Side-chain swaps in a minibinder against a Nocardia WXG100 protein

The target was a WXG100 family type VII secretion target from Nocardia, with the sequence: MADKVQYESELFFKAAKKTGDARDRINGVLNTLQSSINSRGNPWGNDTLGRSFANGADGSGGYTSSRDNIIMGAQNIAGSLGNFSTGQTKSAKLLEKMERGNRDGFS

The starting minibinder had the sequence: LKEYIEHLLLLPTAAFEIFKILFAAGVDNAEEVLEGMLGNVDNTAKLLVKLLKENGHSDDDIDEVKKAVEKKIKKVKKKAKKIIKAAAHH

Predicted starting complex, target first:
């Protein structure tokens, strides 16, 4: 029974590490992407073609919109993974606390 | 033109790396996330093609954009399906 709770706690810690590592790796990909974009600069000028490509013909849908959708979508996913990792860690710590504290049975 | 294409191709590269991370982490909708990101790239390429036509660019320039983007998207989708298939065998 104590070994079973300890085993379940270890599974949650392993899940938290896996989820946290995924968050960190996504952030790394985004940092690399943003650096690559910044180092290349804007290929479009201030002419109509460049502005339409960057912003879309009517101010919606252009390259910057597509870029930002991908970046923000990935950032939201990384944030969710971070929240899951934190919750998994809290669950693991709760199980450890239950194992240590539960011999006299307030529950 | 070349620089436009180079900027466009950064996005599917990043999308594939994100897919790999999500899939390895057991995220159920990893492929759906990838397809959405690739859809954004495809839409931007279509816009560029439209703008090139409207500004009198050659058919060769237009074909270069289409070919580069389609090839990259197809390659990314093929790699993703191969990863998914390999996992299904286990």
């Amino acid at each position: 029974m104590a070994d079973k709770v300890q085993y379940e706690s270890e599974l949650f810690f392993k899940a938290a590490k896996k989820t946290g590592d995924a968050r960190d790796r996504i952030n790394g990909v985004l940092n690399t992407l943003q650096s690559s974009i910044n180092s290349r600069g804007n290929p479009w000028g201030n002419d109509t073609l460049g502005r339409s490509f960057a912003n879309g013909a009517d101010g919606s849908g252009g390259y910057t919109s597509s870029r930002d959708n991908i970046i923000m979508g990935a950032q939201n996913i990384a944030g969710s993974l971070g929240n899951f990792s934190t919750g998994q860690t809290k669950s693991a710590k709760l199980l450890e606390k239950m194992e240590r504290g539960n011999r006299d049975g307030f529950s | 033109l070349k620089e436009y294409i180079e900027h466009l191709l950064l996005l599917p590269t990043a999308a594939f790396e994100i897919f790999k991370i999500l899939f390895a982490a057991g995220v159920d909708n990893a492929e759906e996330v990838l397809e959405g990101m690739l859809g954004n790239v495809d839409n931007t390429a279509k816009l560029l093609v439209k703008l090139l036509k409207e500004n009198g660019h050659s058919d060769d320039d237009i074909d270069e954009v289409k070919k580069a983007v389609e090839k990259k998207i197809k390659k990314v989708k093929k790699k993703a399906k191969k990863i998914i298939k390999a996992a299904a065998h286990h």

All structures and changes in binding were computed predictions, not measurements.

The first trial swapped binder Leu22 to Asp and Ala24 to Ile. Leu22 had rested against target Ile26 and Ile77, and the Ala24 backbone had hydrogen-bonded to target Lys18. Predicted binding was essentially unchanged, so the starting design remained the current lead. Asp22 kept only Ile77 and Ile24 merely grazed Lys18, losses that new contacts further along the helix may have offset.

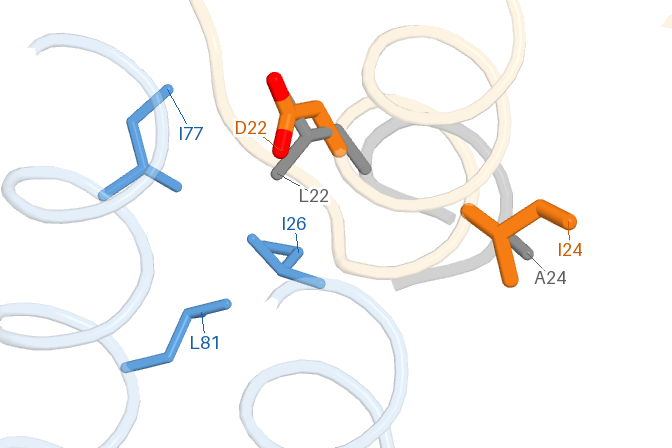
Leu22 to Asp and Ala24 to Ile near target Ile26, Ile77 and Leu81, with old side chains gray, new ones orange and target residues blue. Dashes in these pictures mark polar contacts in a single prediction; the text goes by what most predictions agree on, which may be fewer bonds.

The second trial swapped Tyr4 to Phe, His7 to Trp and Ile21 to Gly. Tyr4 had touched target Pro43, Trp44 and Phe53; His7, target Arg40, Gly41, Pro43 and Tyr63; and Ile21, target Ala22, Arg25 and Ile26. Predicted affinity was severely compromised. No reliable bound arrangement emerged, leaving crowding by tryptophan and helix loosening by glycine as conjectures.

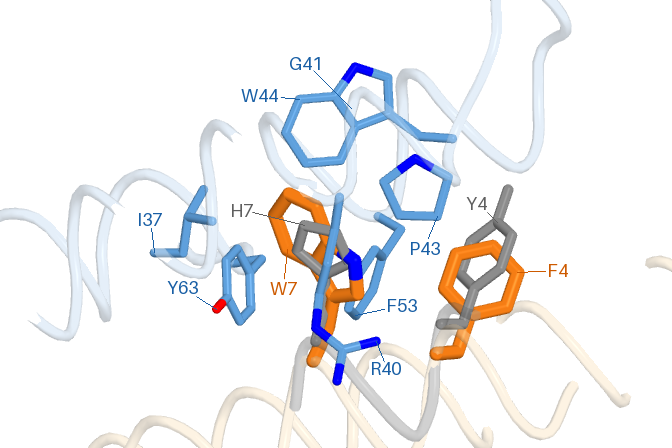
His7 to Trp and Tyr4 to Phe near target Pro43, Trp44 and Tyr63.

In the third trial, Leu8 to Phe, Leu11 to Ile and Ala25 to Leu were combined. Leu8 had contacted target Phe53, Leu11 had met target Leu33, Tyr63, Arg67 and Ile70, and Ala25 had brushed target Lys18 and Ala22. The variant was predicted to bind more loosely than the current lead. Phe8 shifted to Tyr63 and Ile11 lost Leu33. Although Leu25 reached target Leu81, backbone hydrogen bonds to target Lys18 and Ser66 disappeared, perhaps outweighing that gain.

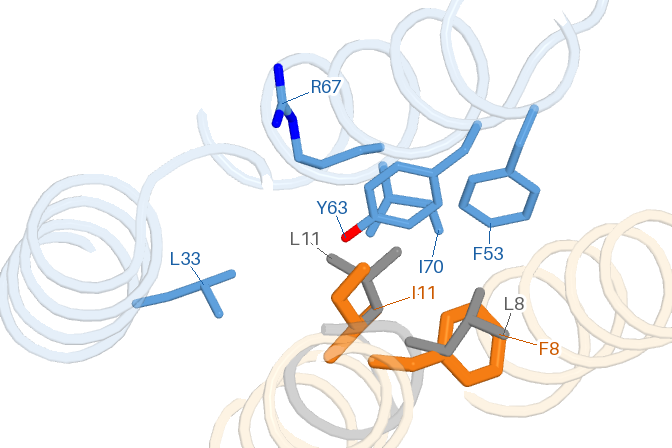
Leu11 to Ile and Leu8 to Phe near target Leu33, Phe53 and Tyr63.

The fourth trial swapped His7 to Gln, Met37 to Leu and Asn55 to Ser. His7 had hydrogen-bonded to the target Gly41 backbone, Met37 had spanned target Ile70 and Ala74, and Asn55 had grazed target Leu49. The swaps reduced predicted affinity. Gln7 kept its packing without the Gly41 bond, and the shorter Leu37 missed Ala74; either loss could have mattered.

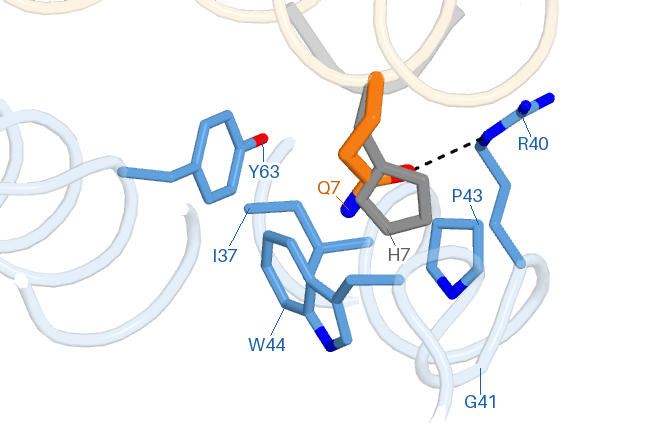
His7 to Gln near target Gly41, Pro43 and Tyr63.

Leu8 to Lys, Glu17 to Lys and Leu51 to Gln made up the fifth trial. Leu8 had touched target Phe53, Glu17 target Val29, and Leu51 target Leu49, Ser52 and Phe53. Against the current lead, computed binding was worse. Lys17 retained Val29 and Gln51 hydrogen-bonded to Ser52, but both former leucine positions left Phe53, suggesting that a polar bond poorly replaced hydrophobic cover.

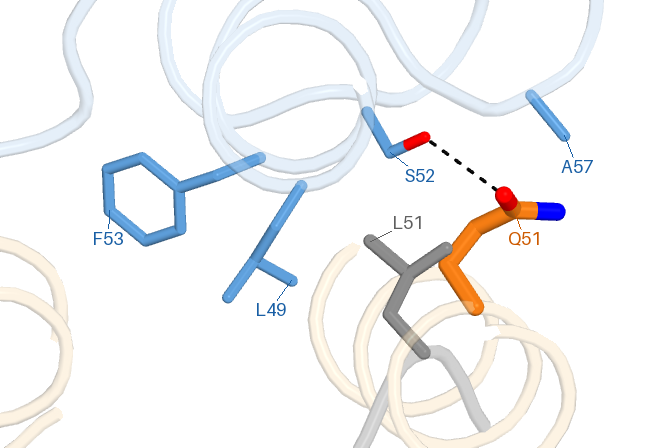
Leu51 to Gln near target Leu49, Ser52 and Phe53.

The sixth trial swapped Ile18 to Leu and Ala24 to Lys, residues that had contacted target Val29 and Lys18, respectively. The predicted outcome was a decline in binding. Leu18 moved to target Ile26 and Ala74, while Lys24 lost the backbone hydrogen bond and sat near target Arg25, where the positive charges probably repelled.

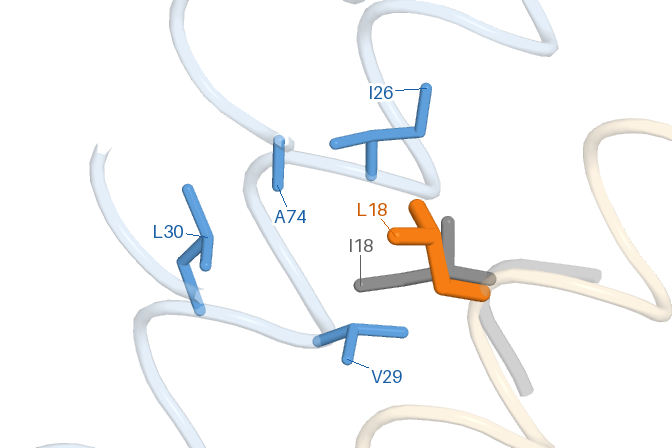
Ile18 to Leu near target Ile26, Val29 and Ala74.

The seventh trial combined Glu3 to Lys, Leu11 to Glu and Ile21 to Leu. Glu3 had touched target Pro43, Leu11 had lain among target Leu33, Tyr63, Arg67 and Ile70, and Ile21 against target Ala22, Arg25 and Ile26. Predicted affinity was greatly diminished. The complex could not be modelled with confidence, although burying a carboxylate in the largely hydrophobic Leu11 site was a plausible cause.

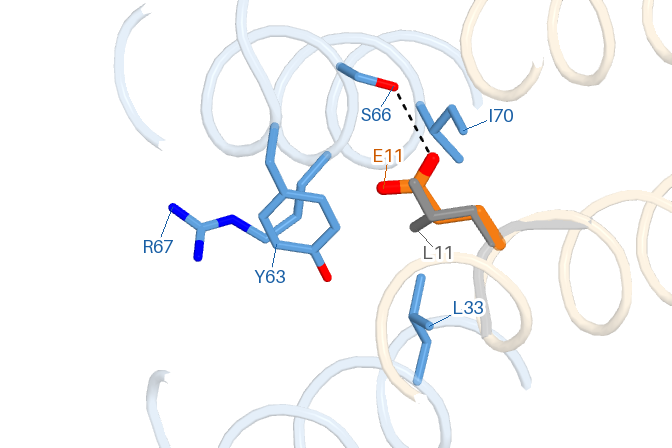
Leu11 to Glu near target Leu33, Tyr63 and Ile70.

The eighth trial swapped Glu3 to Pro, Glu6 to Asp and Asn55 to His. Glu3 had met target Pro43, Glu6 had formed a salt bridge with target Arg40, and Asn55 had scarcely reached target Leu49. The variant was predicted to bind more tightly and became the current lead. Pro3 kept Pro43, Asp6 lost the bridge, and both His55 and binder Tyr4 settled against Leu49. Better burial of that leucine may have helped, though no swap was tested alone.

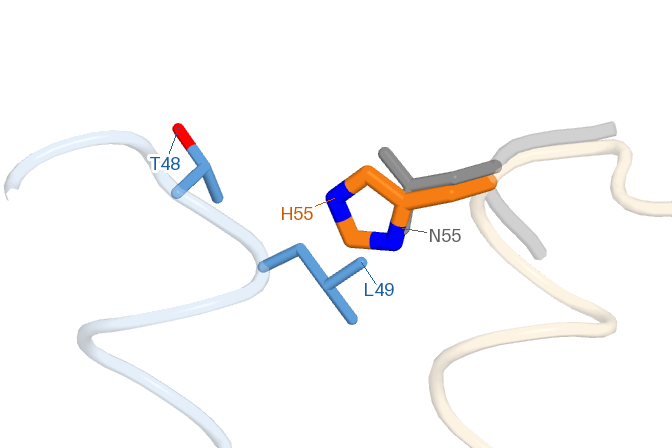
Asn55 to His near target Thr48 and Leu49.

In the ninth trial, Val27 to Phe accompanied Leu47 to Ala. Val27, in a loop, had brushed target Leu81, and Leu47 had leaned on target Phe53 and Gly62. The pair weakened predicted affinity. Phe27 engaged target Leu81 and Phe84, but Ala47 and binder Thr44 both lost Phe53, which was possibly the more valuable site.

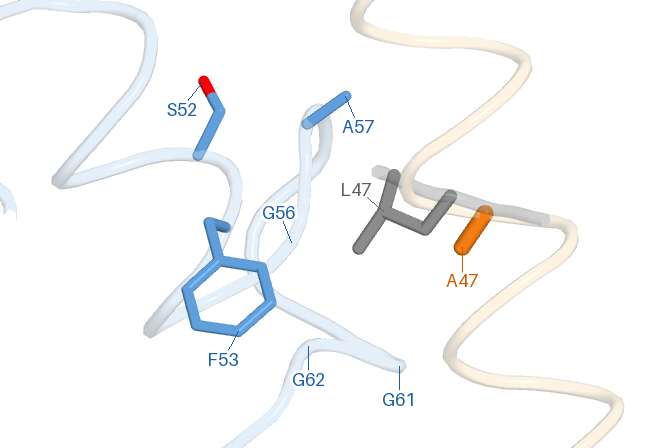
Leu47 to Ala near target Phe53, Gly61 and Gly62.

The tenth trial swapped Met37 to Leu and Asn40 to Asp. Both residues had touched target Ile70, and Met37 also target Ala74. Computed binding was worse than for the current lead. Asp40 hydrogen-bonded to target Ser66 and Asn69 but left Ile70, and Leu37 again missed Ala74, so thinner nonpolar packing was a likely cause.

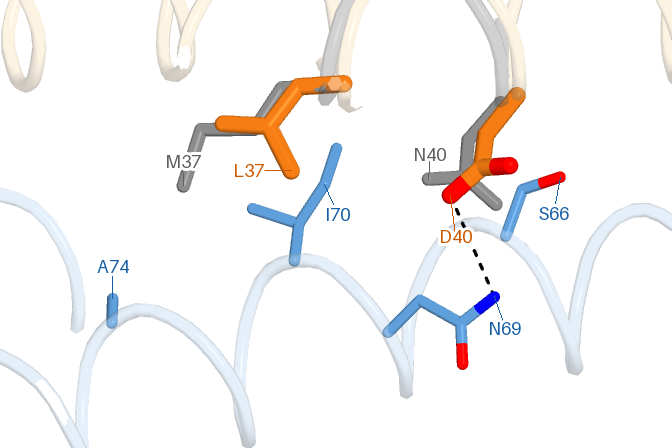
Asn40 to Asp and Met37 to Leu near target Ser66, Asn69, Ile70 and Ala74.

Ile18 to His, Ala25 to Trp and His55 to Asp formed the eleventh trial. Ile18 had contacted target Val29, Ala25 had grazed target Lys18 and Ala22, and His55 had covered target Leu49. The predicted outcome was a steep decline. His18 added target Ala74 and Trp25 reached target Thr19, Leu81 and Phe84, but Asp55 nearly left Leu49. Binder Leu22, Val33 and Met37 all lost contacts, as though the bulkier residues had wedged the helices off the target.

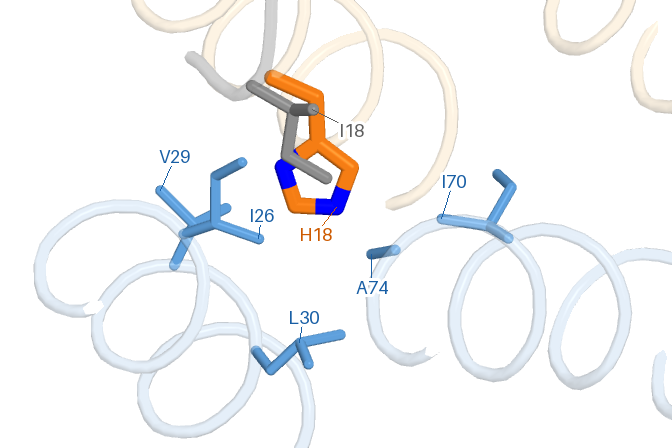
Ile18 to His near target Val29 and Ala74.

The twelfth trial swapped Asn40 to Lys and Lys71 to Gly. Asn40 had touched target Ile70, whereas Lys71, in the third helix, had no lasting target contact. Predicted affinity improved, and both swaps entered the current lead. Lys40 lay against target Asn69 as well as Ile70, perhaps through its long aliphatic stem. Gly71 stayed off the interface, though an indirect contribution could not be excluded.

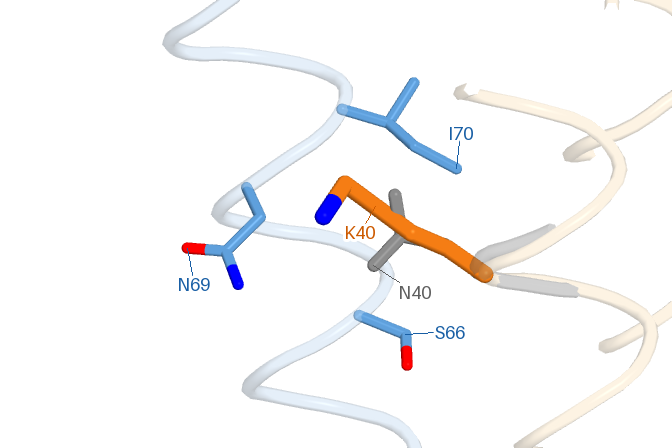
Asn40 to Lys near target Ser66, Asn69 and Ile70.

The thirteenth trial combined Leu8 to Lys, Leu10 to Gln and Leu47 to Phe. Leu8 had touched target Phe53 and Tyr63, Leu10 had met target Ser36, Ile37 and Arg40, and Leu47 had skimmed the surface around Phe53. Binding was predicted to be far looser. Lys8 kept its partners, Gln10 hydrogen-bonded to Ser36 and Arg40, and Phe47 met target Ser52, Gly56 and Ala57. The cost may have arisen nearby, where binder His7, Leu11 and Thr44 lost target Gly41, Ile70 and Phe53, respectively.

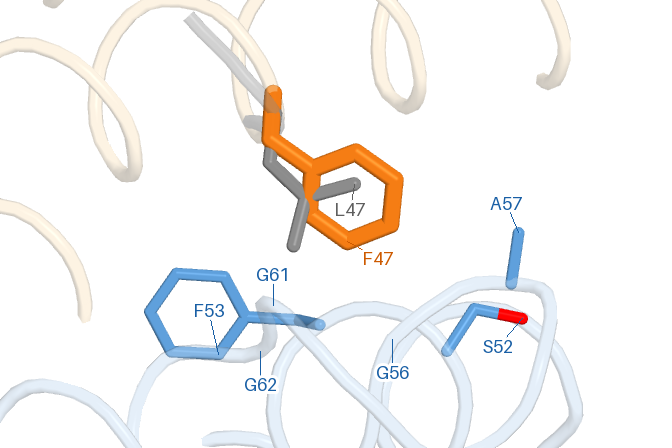
Leu47 to Phe near target Ser52, Gly56 and Ala57.

The fourteenth trial swapped Asp6 to Arg and Leu11 to Ile. Asp6 had grazed target Arg40, and Leu11 had contacted target Leu33, Tyr63, Arg67 and Ile70. The swaps largely spared predicted affinity but were not carried forward. Arg6 found no stable partner and Ile11 kept all but Leu33, suggesting that the site tolerated a similar aliphatic residue.

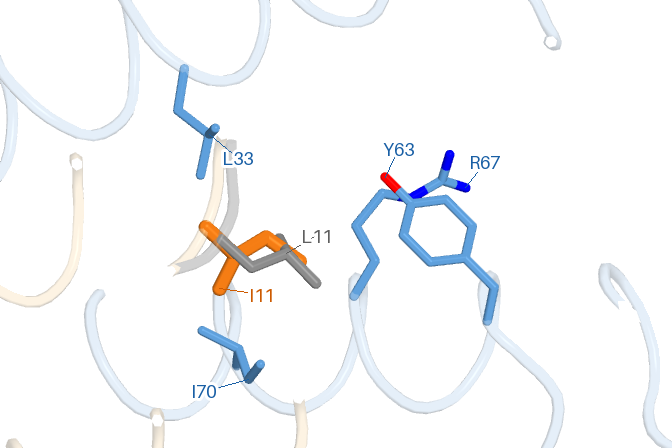
Leu11 to Ile near target Leu33, Tyr63, Arg67 and Ile70.

In the fifteenth trial, Tyr4 to Leu was paired with Leu8 to Phe. Tyr4 had rested on target Trp44 and Phe53, and Leu8 on target Phe53 and Tyr63. Relative to the current lead, modelled binding was worse. Leu4 kept both partners, but Phe8 lost Tyr63, binder Pro3 left target Pro43, and binder His7 lost its bond to target Gly41, possibly because this end of the helix had shifted.

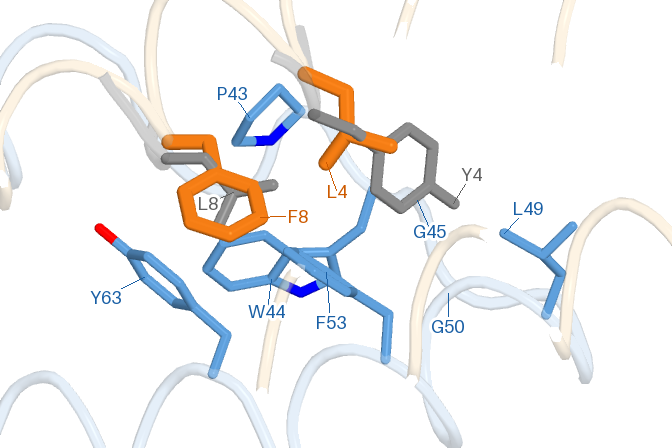
Tyr4 to Leu and Leu8 to Phe near target Trp44, Phe53 and Tyr63.

The sixteenth trial swapped Pro3 to Asp, Ala24 to Leu and Leu51 to Glu. Pro3 had contacted target Pro43, Ala24 target Lys18, and Leu51 target Leu49, Ser52 and Phe53. The predicted result was a drop in binding. Asp3 and Leu24 preserved their contacts, while Glu51 hydrogen-bonded to Ser52 and left Leu49 and Phe53. As with glutamine, a polar side chain seemed ill suited to this patch.

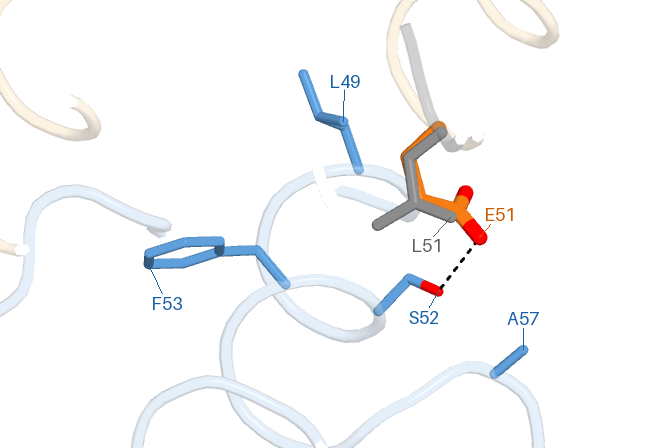
Leu51 to Glu near target Leu49, Ser52 and Phe53.

The seventeenth trial swapped binder Pro12 to Ala and Glu70 to Phe, neither residue having consistently touched the target. Predicted affinity improved, and this variant became the current lead. The new residues also lacked stable target contacts, so the contacts did not explain the gain. Removing a proline may have steadied the first helix, but its effect was not separated from that of Phe70.

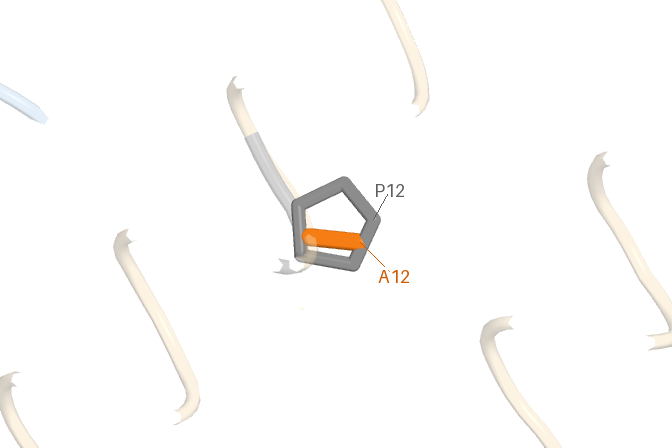
Pro12 to Ala, with no target residue near enough to be drawn.

The eighteenth trial swapped Pro3 to Ser and Leu51 to Ala. Pro3 had touched target Pro43, and Leu51 target Ser52 and Phe53. The variant was expected to bind more loosely than the current lead. Ser3 retained Pro43, but Ala51 lost Phe53, probably being too short to reach the ring.

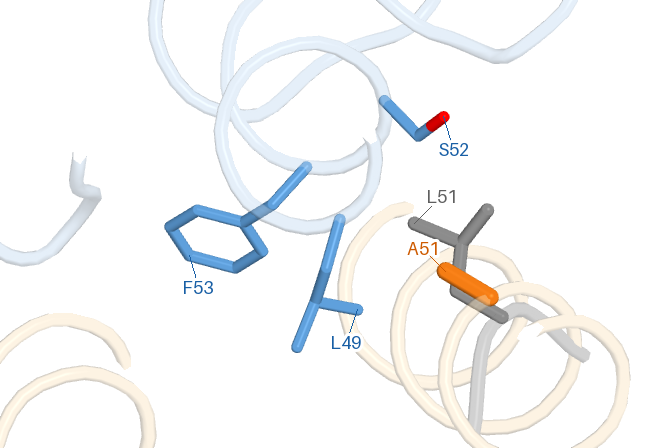
Leu51 to Ala near target Leu49, Ser52 and Phe53.

The best design overall came from the seventeenth trial and carried Glu3 to Pro, Glu6 to Asp, Pro12 to Ala, Asn40 to Lys, Asn55 to His, Glu70 to Phe and Lys71 to Gly. Its interface was modelled with confidence, and its predicted binding was far better than that of the starting design.

Its sequence was: LKPYIDHLLLLATAAFEIFKILFAAGVDNAEEVLEGMLGKVDNTAKLLVKLLKEHGHSDDDIDEVKKAVFGKIKKVKKKAKKIIKAAAHH

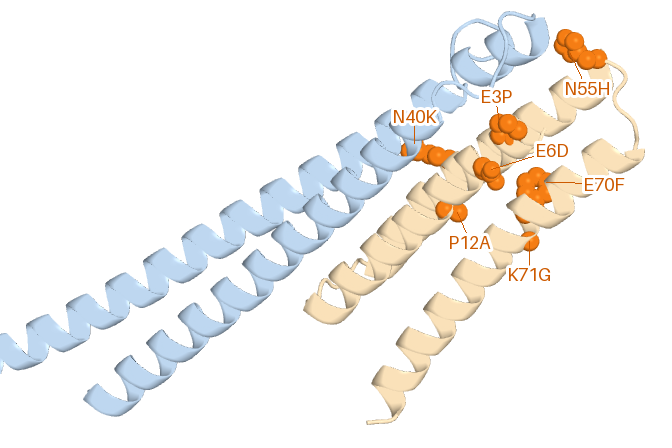
The final complex, with the target pale blue, the binder pale orange and side chains that differ from the start as orange spheres.

Taken together, the predictions favored a largely hydrophobic face on two binder helices, although the grouped swaps left each positional preference an inference. On the first helix, they favored Tyr4 against target Trp44 and Phe53, His7 bonded to the target Gly41 backbone, Leu8 on Phe53, and leucine or isoleucine at position 11 against target Tyr63 and Ile70. Binder Ile18, Ile21 and Leu22 extended this face over target Val29 and Ile26. On the second helix, they favored long side chains at Met37 and Lys40 beside target Ile70, Thr44 with Leu47, Leu48 and Leu51 around target Phe53, and His55 over target Leu49.

The salt bridge from binder position 6 appeared dispensable, and swaps away from the interface could help. The predictions disfavored designs with charge at binder positions 8 or 11, a polar or small residue at 51, alanine or phenylalanine at 47, bulk at 25, or lysine beside target Arg25, and new hydrogen bonds repeatedly failed to make up for lost hydrophobic packing.